Biochemist: Let's start with the surface. The target is a SUKH-4 immunity protein from Frondihabitans, and the binder is a 73-residue miniprotein built mostly from helices. It covers a mixed patch: two helical stretches carrying both greasy and charged side chains, a strand edge, and several proline-rich loops. The sequences are:
Target: MTSDPRFGIELYDAPAGPQRIGDATGTLVGHVWSLDAERLAVRDDGRVVLVDPGGRNPLELNRDLPALREFLAAFGRYYAGDRPAAPAPMTKAEARERLAALQRGDAAPAVPAPTPVPRETRLAALRAELAAADEKALAAGSWWSRVLDEVAARR
Starting binder: MSEEVLEELLERFLKFLRKKYEEIKKKYPKDSPSIIRFRFRMFIENALRFFGGADFIAFLKTNKKYKEFLKKV

A model of the two together, with the target as the first chain:
Amino acid sequence: MTSDPRFGIELYDAPAGPQRIGDATGTLVGHVWSLDAERLAVRDDGRVVLVDPGGRNPLELNRDLPALREFLAAFGRYYAGDRPAAPAPMTKAEARERLAALQRGDAAPAVPAPTPVPRETRLAALRAELAAADEKALAAGSWWSRVLDEVAARR
Amino acid sequence: MSEEVLEELLERFLKFLRKKYEEIKKKYPKDSPSIIRFRFRMFIENALRFFGGADFIAFLKTNKKYKEFLKKV
Repeated sequence: MTSDPRFGIELYDAPAGPQRIGDATGTLVGHVWSLDAERLAVRDDGRVVLVDPGGRNPLELNRDLPALREFLAAFGRYYAGDRPAAPAPMTKAEARERLAALQRGDAAPAVPAPTPVPRETRLAALRAELAAADEKALAAGSWWSRVLDEVAARR
Repeated sequence: MSEEVLEELLERFLKFLRKKYEEIKKKYPKDSPSIIRFRFRMFIENALRFFGGADFIAFLKTNKKYKEFLKKV
């Protein structure tokens, strides 16, 4: 089983039987977050899709499983460079005050990651690696495009 | 930090997170459940970097209530 806890993606070591995809049937190969939420299935043409358990609302993810695995590896390399500093001791008063600020909406968490390679450079490399692996998977409105938008917006 | 303070912070944090999860769902009504959950997990990570501190983060790693919360969302 291959998993990525940031995206909730779990790929099984072996196909797990049939999975409905709209009006057709594909092969269940994993899930995202839980099997009761969104499933990963492979169509007869090799494309990887996300579906709900009943096969409704299919979303194309990647051209094939190898491309999906390349995406997971590329994100893994990106996050390996995002090494946050070890958490420092914080007094109870500081912790209470910062939590209260979050609760009031006074502080949007913008946490810099200490890294030897600038984040902008790592993000550009990530985008290039993903495009090389499966450019159409990055089309506007796609599942991966929404993931990338969130990744790029976090500072 | 005492266990009483850590439990207080946990209860307040969980209450805040439940509210935030609903806010994210309302803000992104067209996103699939998996993207909503991704956005929420990214928010949690950033919030902990902002306020958590070493004692609270270590506390969460073994806290049963927090682990069960993460499984539900």

Structural biologist: On the target, one helical stretch offers Ala95, Leu99 and Leu102 between the basic Lys92, Arg96 and Arg98. The other offers Trp143, Arg146, Val147 and Glu150. Glu38 lies on a strand, while Arg6, Asp82, Pro84, Pro87 and Ala88 lie in loops. Everything said here about structure or binding is computed; none of it has been measured.

Biochemist: First step, two edits to the binder: Ser32→Asn and Arg39→Trp. Ser32, in a loop, hydrogen-bonds to the target's Glu38 and Trp143. Arg39, on the second helix, forms a salt bridge with the target's Glu150. Does the pair make the binder bind better?

Structural biologist: No, it is predicted to bind far worse, so the parent stays. The model finds no reliable placement for this variant, so there are no new contacts to read. A likely factor is that Trp39 cannot replace the positive charge facing Glu150, though Asn32 changes at the same time.

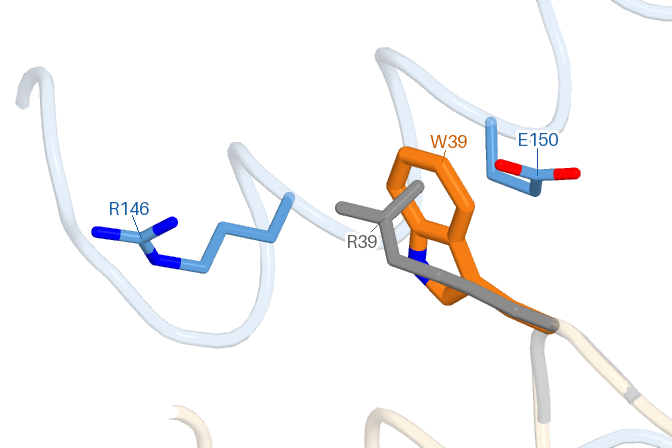
Arg39→Trp laid onto the earlier design's pose, with the old side chain gray, the new one orange and the target's Arg146 and Glu150 blue. Each close-up shows one of several predicted models, with close polar atoms joined by dashes; the discussion ignores those that don't recur across predictions.

Biochemist: Next, on the same parent, Phe16→Gln and Ser32→Asp. Phe16, on the first helix, packs against the target's Leu102 and Gln103; Ser32 has the hydrogen bonds we just described. Do these edits improve binding?

Structural biologist: No, the prediction is weaker binding, and the parent is kept. Again the model gives no trustworthy pose. Asp32 would probably put a negative charge near the target's Glu38, but Gln16 also replaces an aromatic ring with a polar chain, and the two effects can't be separated.

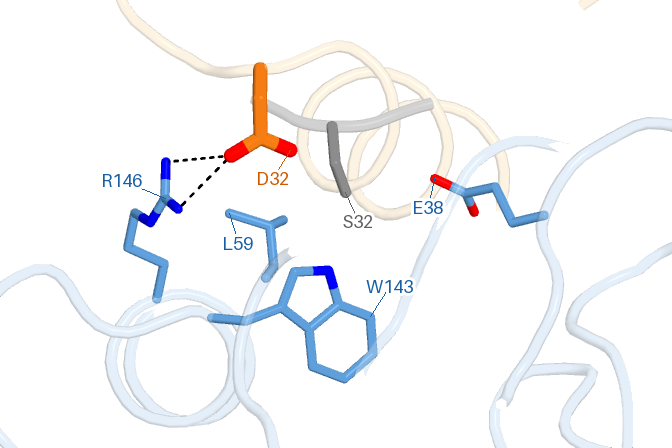
Close-up of Ser32→Asp with the target's Glu38, Leu59, Trp143 and Arg146.

Biochemist: Suppose Phe16→Trp and Met42→Glu are introduced together. Phe16 still sits on Leu102 and Gln103, and Met42, on the second helix, packs on the target's Arg6.

Structural biologist: Binding would likely improve, so both edits go into the new parent. Trp16 touches the same two residues as Phe16 did. Glu42 forms salt bridges with the target's Arg6 and Arg154, hydrogen-bonds to Tyr79 and packs on Glu150. An acid between two arginines is a plausible source of the gain, but the pair was scored as one.

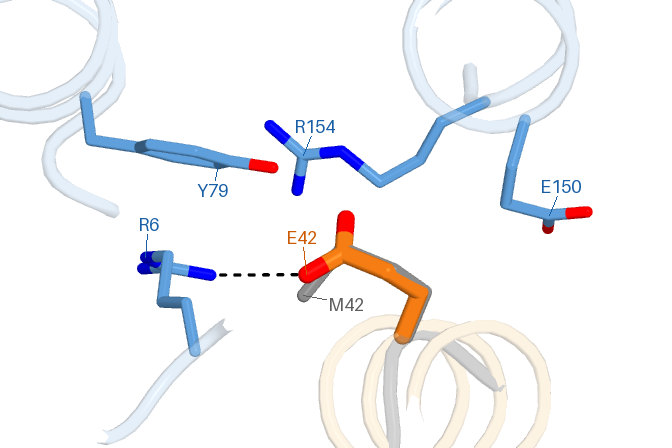
Close-up of Met42→Glu with the target's Arg6, Tyr79, Glu150 and Arg154.

Biochemist: From that parent, Trp16→Phe and Arg37→Ile. Trp16 packs on Leu102 and Gln103, and Arg37, on the second helix, packs on the target's Trp33. Does this weaken or strengthen binding?

Structural biologist: It weakens it, by prediction, and the parent stands. Phe16 and Ile37 still reach the same target residues. Elsewhere, Glu42 loses its salt bridge with Arg154, and Arg49 loses a hydrogen bond to the backbone of Asp82. The smaller ring at 16 and the missing charge at 37 may both matter.

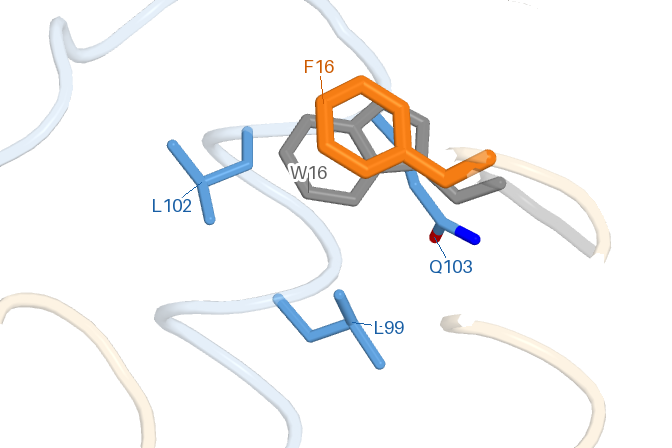
Close-up of Trp16→Phe with the target's Leu99, Leu102 and Gln103.

Biochemist: Now Phe13→Trp with Arg49→Ser. Phe13, on the first helix, only grazes the target's Leu99. Arg49, near the end of the second helix, pairs with Asp82 and packs on Pro84, although the target's Arg6 and Arg154 are also close. Does this variant bind more tightly than the parent?

Structural biologist: No, its predicted binding is weaker, and the parent is unchanged. Trp13 does pack on Leu99, but the binder's Arg12 loses its own contact there. Ser49 is left with only slight contact to Pro84 and Ala110. The likeliest cost is the salt bridge to Asp82, which a short, neutral serine cannot make.

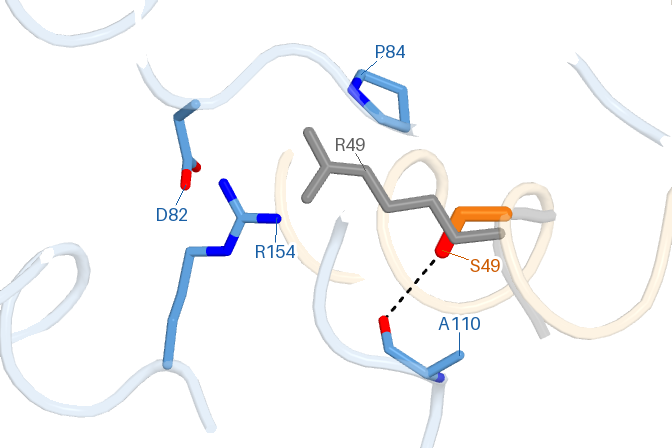
Close-up of Arg49→Ser with the target's Asp82, Pro84, Ala110 and Arg154.

Biochemist: I'd like your opinion on Ser32→His plus Gly53→Arg. Ser32 now hydrogen-bonds to Glu38 alone. Gly53, in the loop after the second helix, lies near the target's Pro87, Ala88 and Met90 with little real contact. Is affinity pushed up or down?

Structural biologist: Down, according to the prediction, so neither edit is kept. His32 packs on the target's Glu38 and Leu50, and Arg53 packs on Met90. However, the backbone of the binder's Ser34 loses its hydrogen bond to Glu38. That may contribute, but the contacts don't show which edit does the harm.

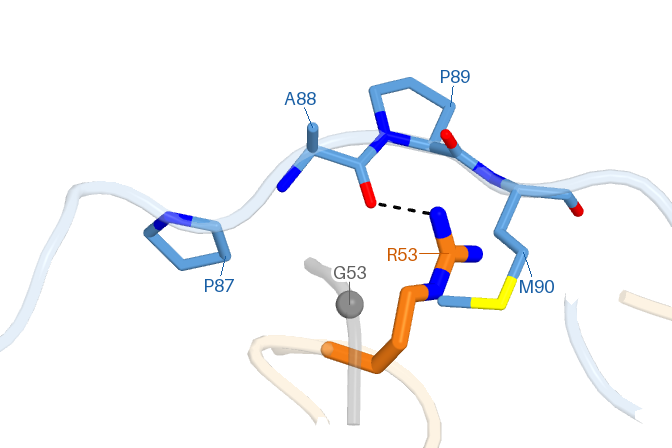
Close-up of Gly53→Arg with the target's Pro87, Ala88, Pro89 and Met90.

Biochemist: Next come Pro33→Arg and Ala54→Ile. Pro33, at the start of the second helix, is loosely placed near Glu38. Ala54, on the third helix, packs on Pro87 and shares a backbone-to-backbone hydrogen bond with Ala88. Is binding better?

Structural biologist: No, it is predicted to be worse, and the parent carries on. Ile54 keeps the backbone bond and adds packing on Ala88 and Pro89, while Arg33 makes only faint contact with the target's Ala37. Ser32 loses its bond to Glu38, and Arg49 loses its bond to the Asp82 backbone. Those losses may outweigh the added packing.

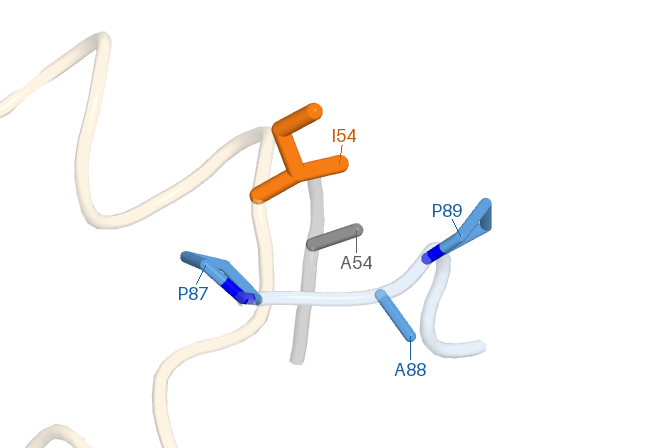
Close-up of Ala54→Ile with the target's Pro87, Ala88 and Pro89.

Biochemist: Do Trp16→Gln and Arg39→Tyr improve binding? Trp16 packs on Leu102 and Gln103; Arg39 packs on Glu150 and forms a salt bridge with it.

Structural biologist: No, they make predicted binding far worse, and the parent remains. The model cannot place this variant dependably. Tyr39, like Trp39 earlier, lacks the positive charge that answers Glu150, and Gln16 gives up a large aromatic surface. Either could be responsible.

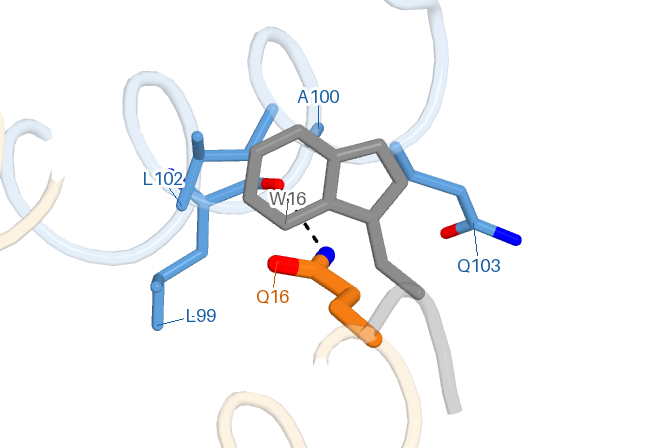
Close-up of Trp16→Gln with the target's Leu99, Ala100, Leu102 and Gln103.

Biochemist: Suppose three edits arrive together: Val5→Phe, Arg37→Lys and Phe51→Leu. Val5, on the first helix, packs on the target's Lys92. Arg37 packs on Trp33. Phe51, at the end of the second helix, packs on Ala95, Leu99 and Leu102.

Structural biologist: Predicted binding would improve, and all three edits join the new parent. Phe5 now reaches Ala95 and Arg96 as well as Lys92. Lys37 stays on Trp33, and Leu51 packs on Arg98, Leu99 and Leu102. The wider contact from the larger Phe5 is one possible reason, but the edits aren't separated here.

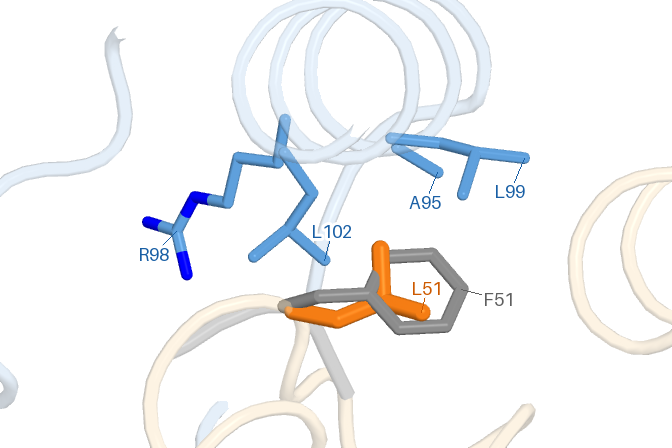
Close-up of Phe51→Leu with the target's Ala95, Arg98, Leu99 and Leu102.

Biochemist: On this parent, Ser34→Ile, Arg39→Val and Ala47→Leu, all on the second helix. Ser34 hydrogen-bonds to Glu38 and Trp143, and its backbone bonds to Trp33 and Glu38. Arg39 holds Glu150, and Ala47 packs on Leu102. Is binding weakened or strengthened?

Structural biologist: Weakened, and by a wide margin in the prediction, so the parent is retained. No dependable pose emerges. Ile34 cannot make the serine side chain's hydrogen bonds, and Val39 cannot pair with Glu150. Those are the probable costs, with Leu47's share unknown.

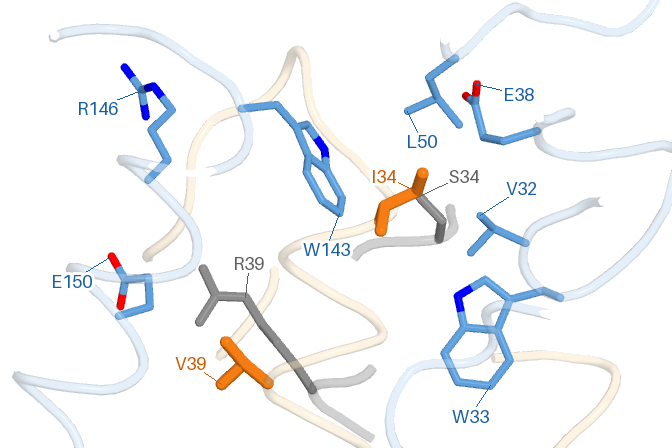
Close-up of Ser34→Ile and Arg39→Val with the target's Val32, Trp33, Glu38, Leu50, Trp143, Arg146 and Glu150.

Biochemist: Then Glu8→Pro and Lys37→Gln. Glu8, on the first helix, forms a salt bridge with the target's Arg96, and Lys37 packs on Trp33. Does this variant bind more tightly than the parent?

Structural biologist: No, the model expects weaker binding, and the parent holds. Pro8 has no lasting contact with the target, while Gln37 still packs on Trp33. The lost salt bridge to Arg96 is a reasonable explanation, though Gln37 also gives up a positive charge.

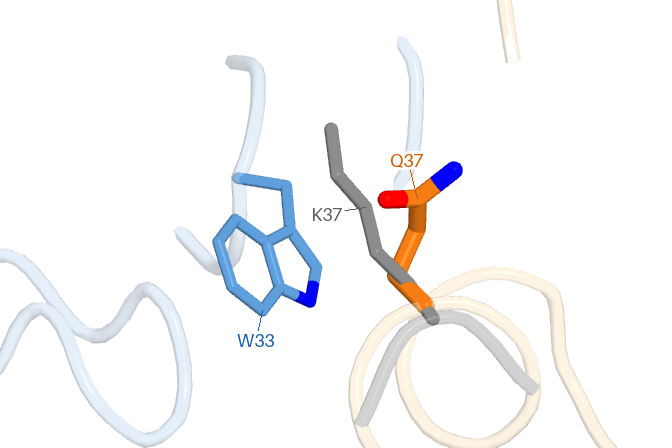
Close-up of Lys37→Gln with the target's Trp33.

Biochemist: What about Phe5→Val, Lys30→Asn and Lys37→Arg? Phe5 packs on Lys92, Ala95 and Arg96, Lys30 is a loop residue just within reach of Arg146, and Lys37 packs on Trp33. Does affinity go up or down?

Structural biologist: Neither, it seems; the prediction is about level, and the parent is not replaced. Val5 keeps only Lys92, Asn30 stays at the margin, and Arg37 remains on Trp33. Phe5's extra contacts may therefore be worth little, unless another edit offsets their loss.

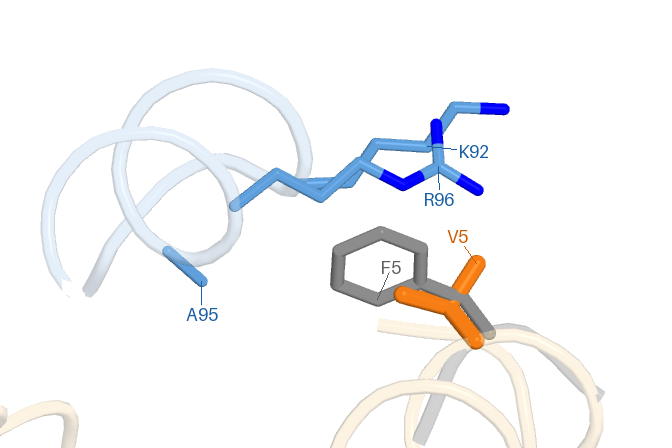
Close-up of Phe5→Val with the target's Lys92, Ala95 and Arg96.

Biochemist: Do Pro33→Asn and Ile35→Leu help? Pro33 hardly meets Glu38, while Ile35, on the second helix, packs on Trp143 and Arg146.

Structural biologist: Predicted binding stays about the same, so the parent is unchanged. Asn33 gains a backbone hydrogen bond to Glu38, and Leu35 adds Val147 to its contacts. The contacts don't explain why these additions bring no gain. Leu and Ile are similar in size and greasiness, which fits a neutral swap at 35.

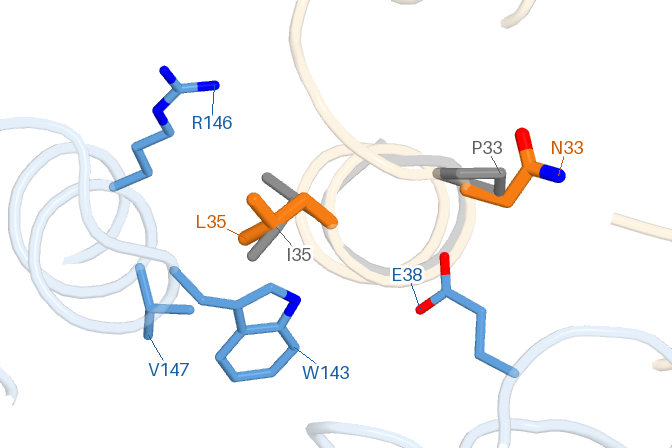
Close-up of Ile35→Leu and Pro33→Asn with the target's Glu38, Trp143, Arg146 and Val147.

Biochemist: Does combining Ser32→Ile with Arg39→Lys improve binding? In this parent, Ser32 has only light contact with Glu38 and Trp143, and Arg39 still pairs with Glu150.

Structural biologist: No, predicted binding gets worse, and the parent stays. Ile32 packs on Trp143, and Lys39 keeps both the packing and the salt bridge with Glu150. The contacts alone don't account for the drop. A greasy side chain near the charged Glu38 might be part of it.

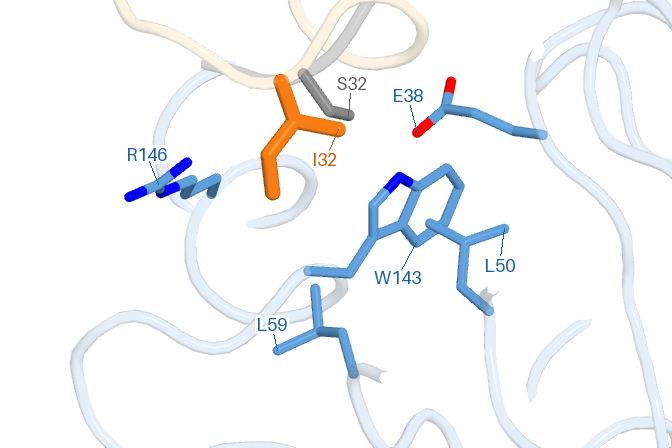
Close-up of Ser32→Ile with the target's Glu38, Leu50, Leu59, Trp143 and Arg146.

Biochemist: Suppose Phe5→Tyr and Ile35→Ala are introduced. Phe5 covers Lys92, Ala95 and Arg96; Ile35 packs on Trp143 and Arg146.

Structural biologist: Binding would probably weaken a great deal, so the parent is kept. The model offers no pose worth trusting. Ala35 is likely too small to fill the space against Trp143, but Tyr5 changes alongside it.

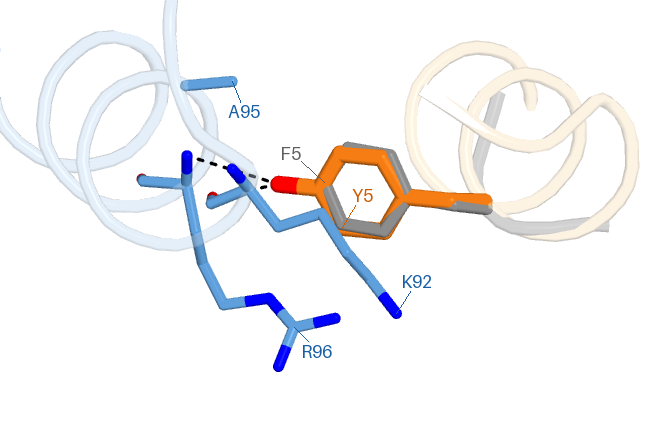
Close-up of Phe5→Tyr, from the step that also has Ile35→Ala, with the target's Lys92, Ala95 and Arg96.

Biochemist: Phe5→Tyr returns, now with Trp16→Tyr. The old residues pack on Lys92, Ala95 and Arg96, and on Leu102 and Gln103. Weaker or stronger?

Structural biologist: Weaker, by prediction, and the parent survives. This time there is a pose. Tyr5 hydrogen-bonds to the backbone of Lys92 but no longer packs on Ala95 or Arg96, while Tyr16 keeps Leu102 and Gln103. More polar rings may suit these greasy contacts less well, and the blame can't be divided.

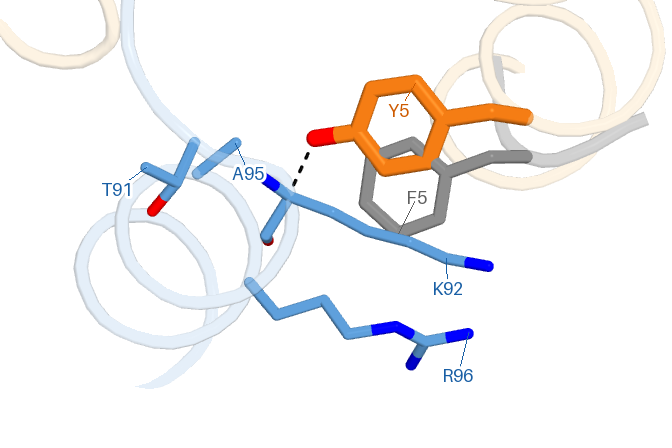
Close-up of Phe5→Tyr, from the step that also has Trp16→Tyr, with the target's Thr91, Lys92, Ala95 and Arg96.

Biochemist: Now Ile35→Val and Gly53→Ile. Ile35 packs on Trp143 and Arg146, and Gly53 has only glancing contact with Pro87, Ala88 and Met90. Does this variant bind more tightly than the parent?

Structural biologist: Yes, tighter binding is predicted, and both edits are carried forward. Val35 keeps its two contacts. Ile53 packs on Met90 and Ala95, and neighboring Gly52 gains a backbone-to-backbone hydrogen bond with Ala88. A greasy side chain where glycine had none is the likelier source, though not an isolated one.

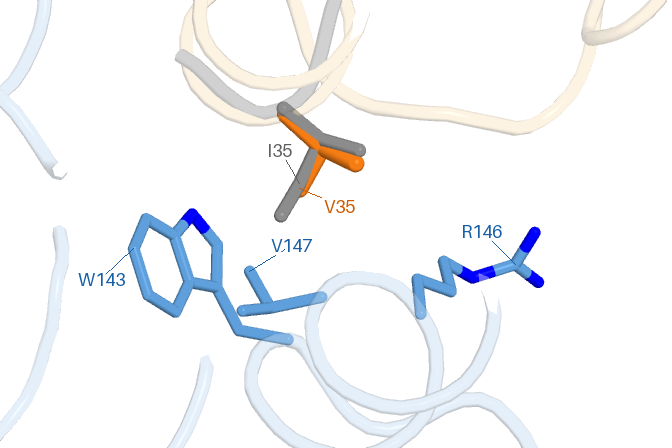
Close-up of Ile35→Val with the target's Trp143, Arg146 and Val147.

Biochemist: On that parent, Ile44→Val and Lys65→Arg. Ile44 is on the second helix and Lys65 on the fourth, and neither has a steady contact with the target. Up or down?

Structural biologist: Neither direction; predicted affinity is about the same, and the parent stays. The new residues don't touch the target either. Both swaps preserve chemical character away from the interface, which fits the flat result.

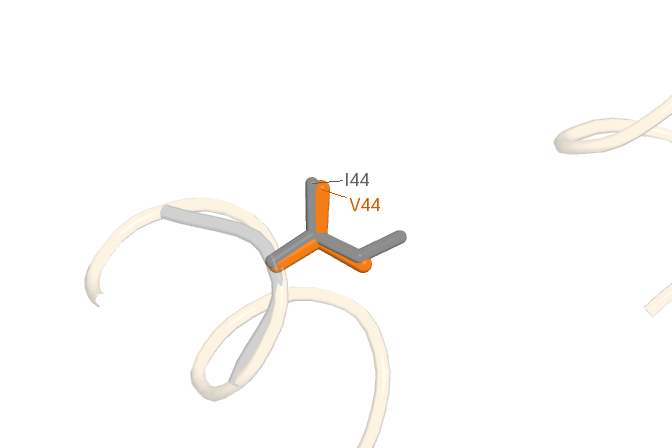
Close-up of Ile44→Val, with no target residue close enough to be drawn.

Biochemist: So which design finishes as the best?

Structural biologist: The parent from the Ile35→Val and Gly53→Ile step, which is predicted to bind far better than the starting design.
Final binder: MSEEFLEELLERFLKWLRKKYEEIKKKYPKDSPSVIKFRFREFIENALRFLGIADFIAFLKTNKKYKEFLKKV

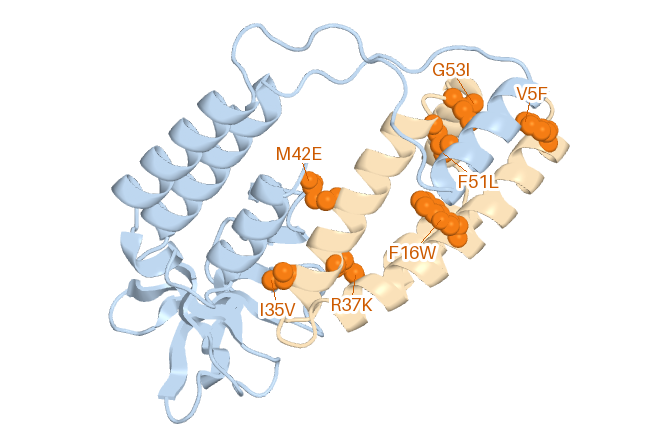
The whole final complex, with the target pale blue, the binder pale orange and the side chains that differ from the start shown as orange spheres.

Biochemist: What does this target want from a binder?

Structural biologist: The predictions favor charges matched to its own. Arg39 faces Glu150, and every replacement tried there sits in a losing variant, even Lys, which keeps the salt bridge. Glu42 suits Arg6 and Arg154, Arg49 suits Asp82, and Glu8 suits Arg96. At 37, beside Trp33, Lys and Arg both appear acceptable, while Ile and Gln appear only in weaker variants.

Biochemist: And the greasy positions?

Structural biologist: Trp is favored at 16, against Leu102; Phe, Tyr and Gln there all come with losses. Position 5 accepts Phe or Val, but Tyr does poorly in both pairings. Position 35 tolerates Ile, Leu or Val, while Ala appears in a failed pair. Leu51 and Ile53 belong to improved designs, whereas Arg53 does not.

Biochemist: What should be avoided?

Structural biologist: Losing the small, polar Ser32 and Ser34 near Glu38 and Trp143, removing the charge at 39 or 49, and assuming that more contact means tighter binding: Ile54 adds packing in a variant predicted to be weaker. Most edits were tried in company, so these are leanings for single positions, not proofs.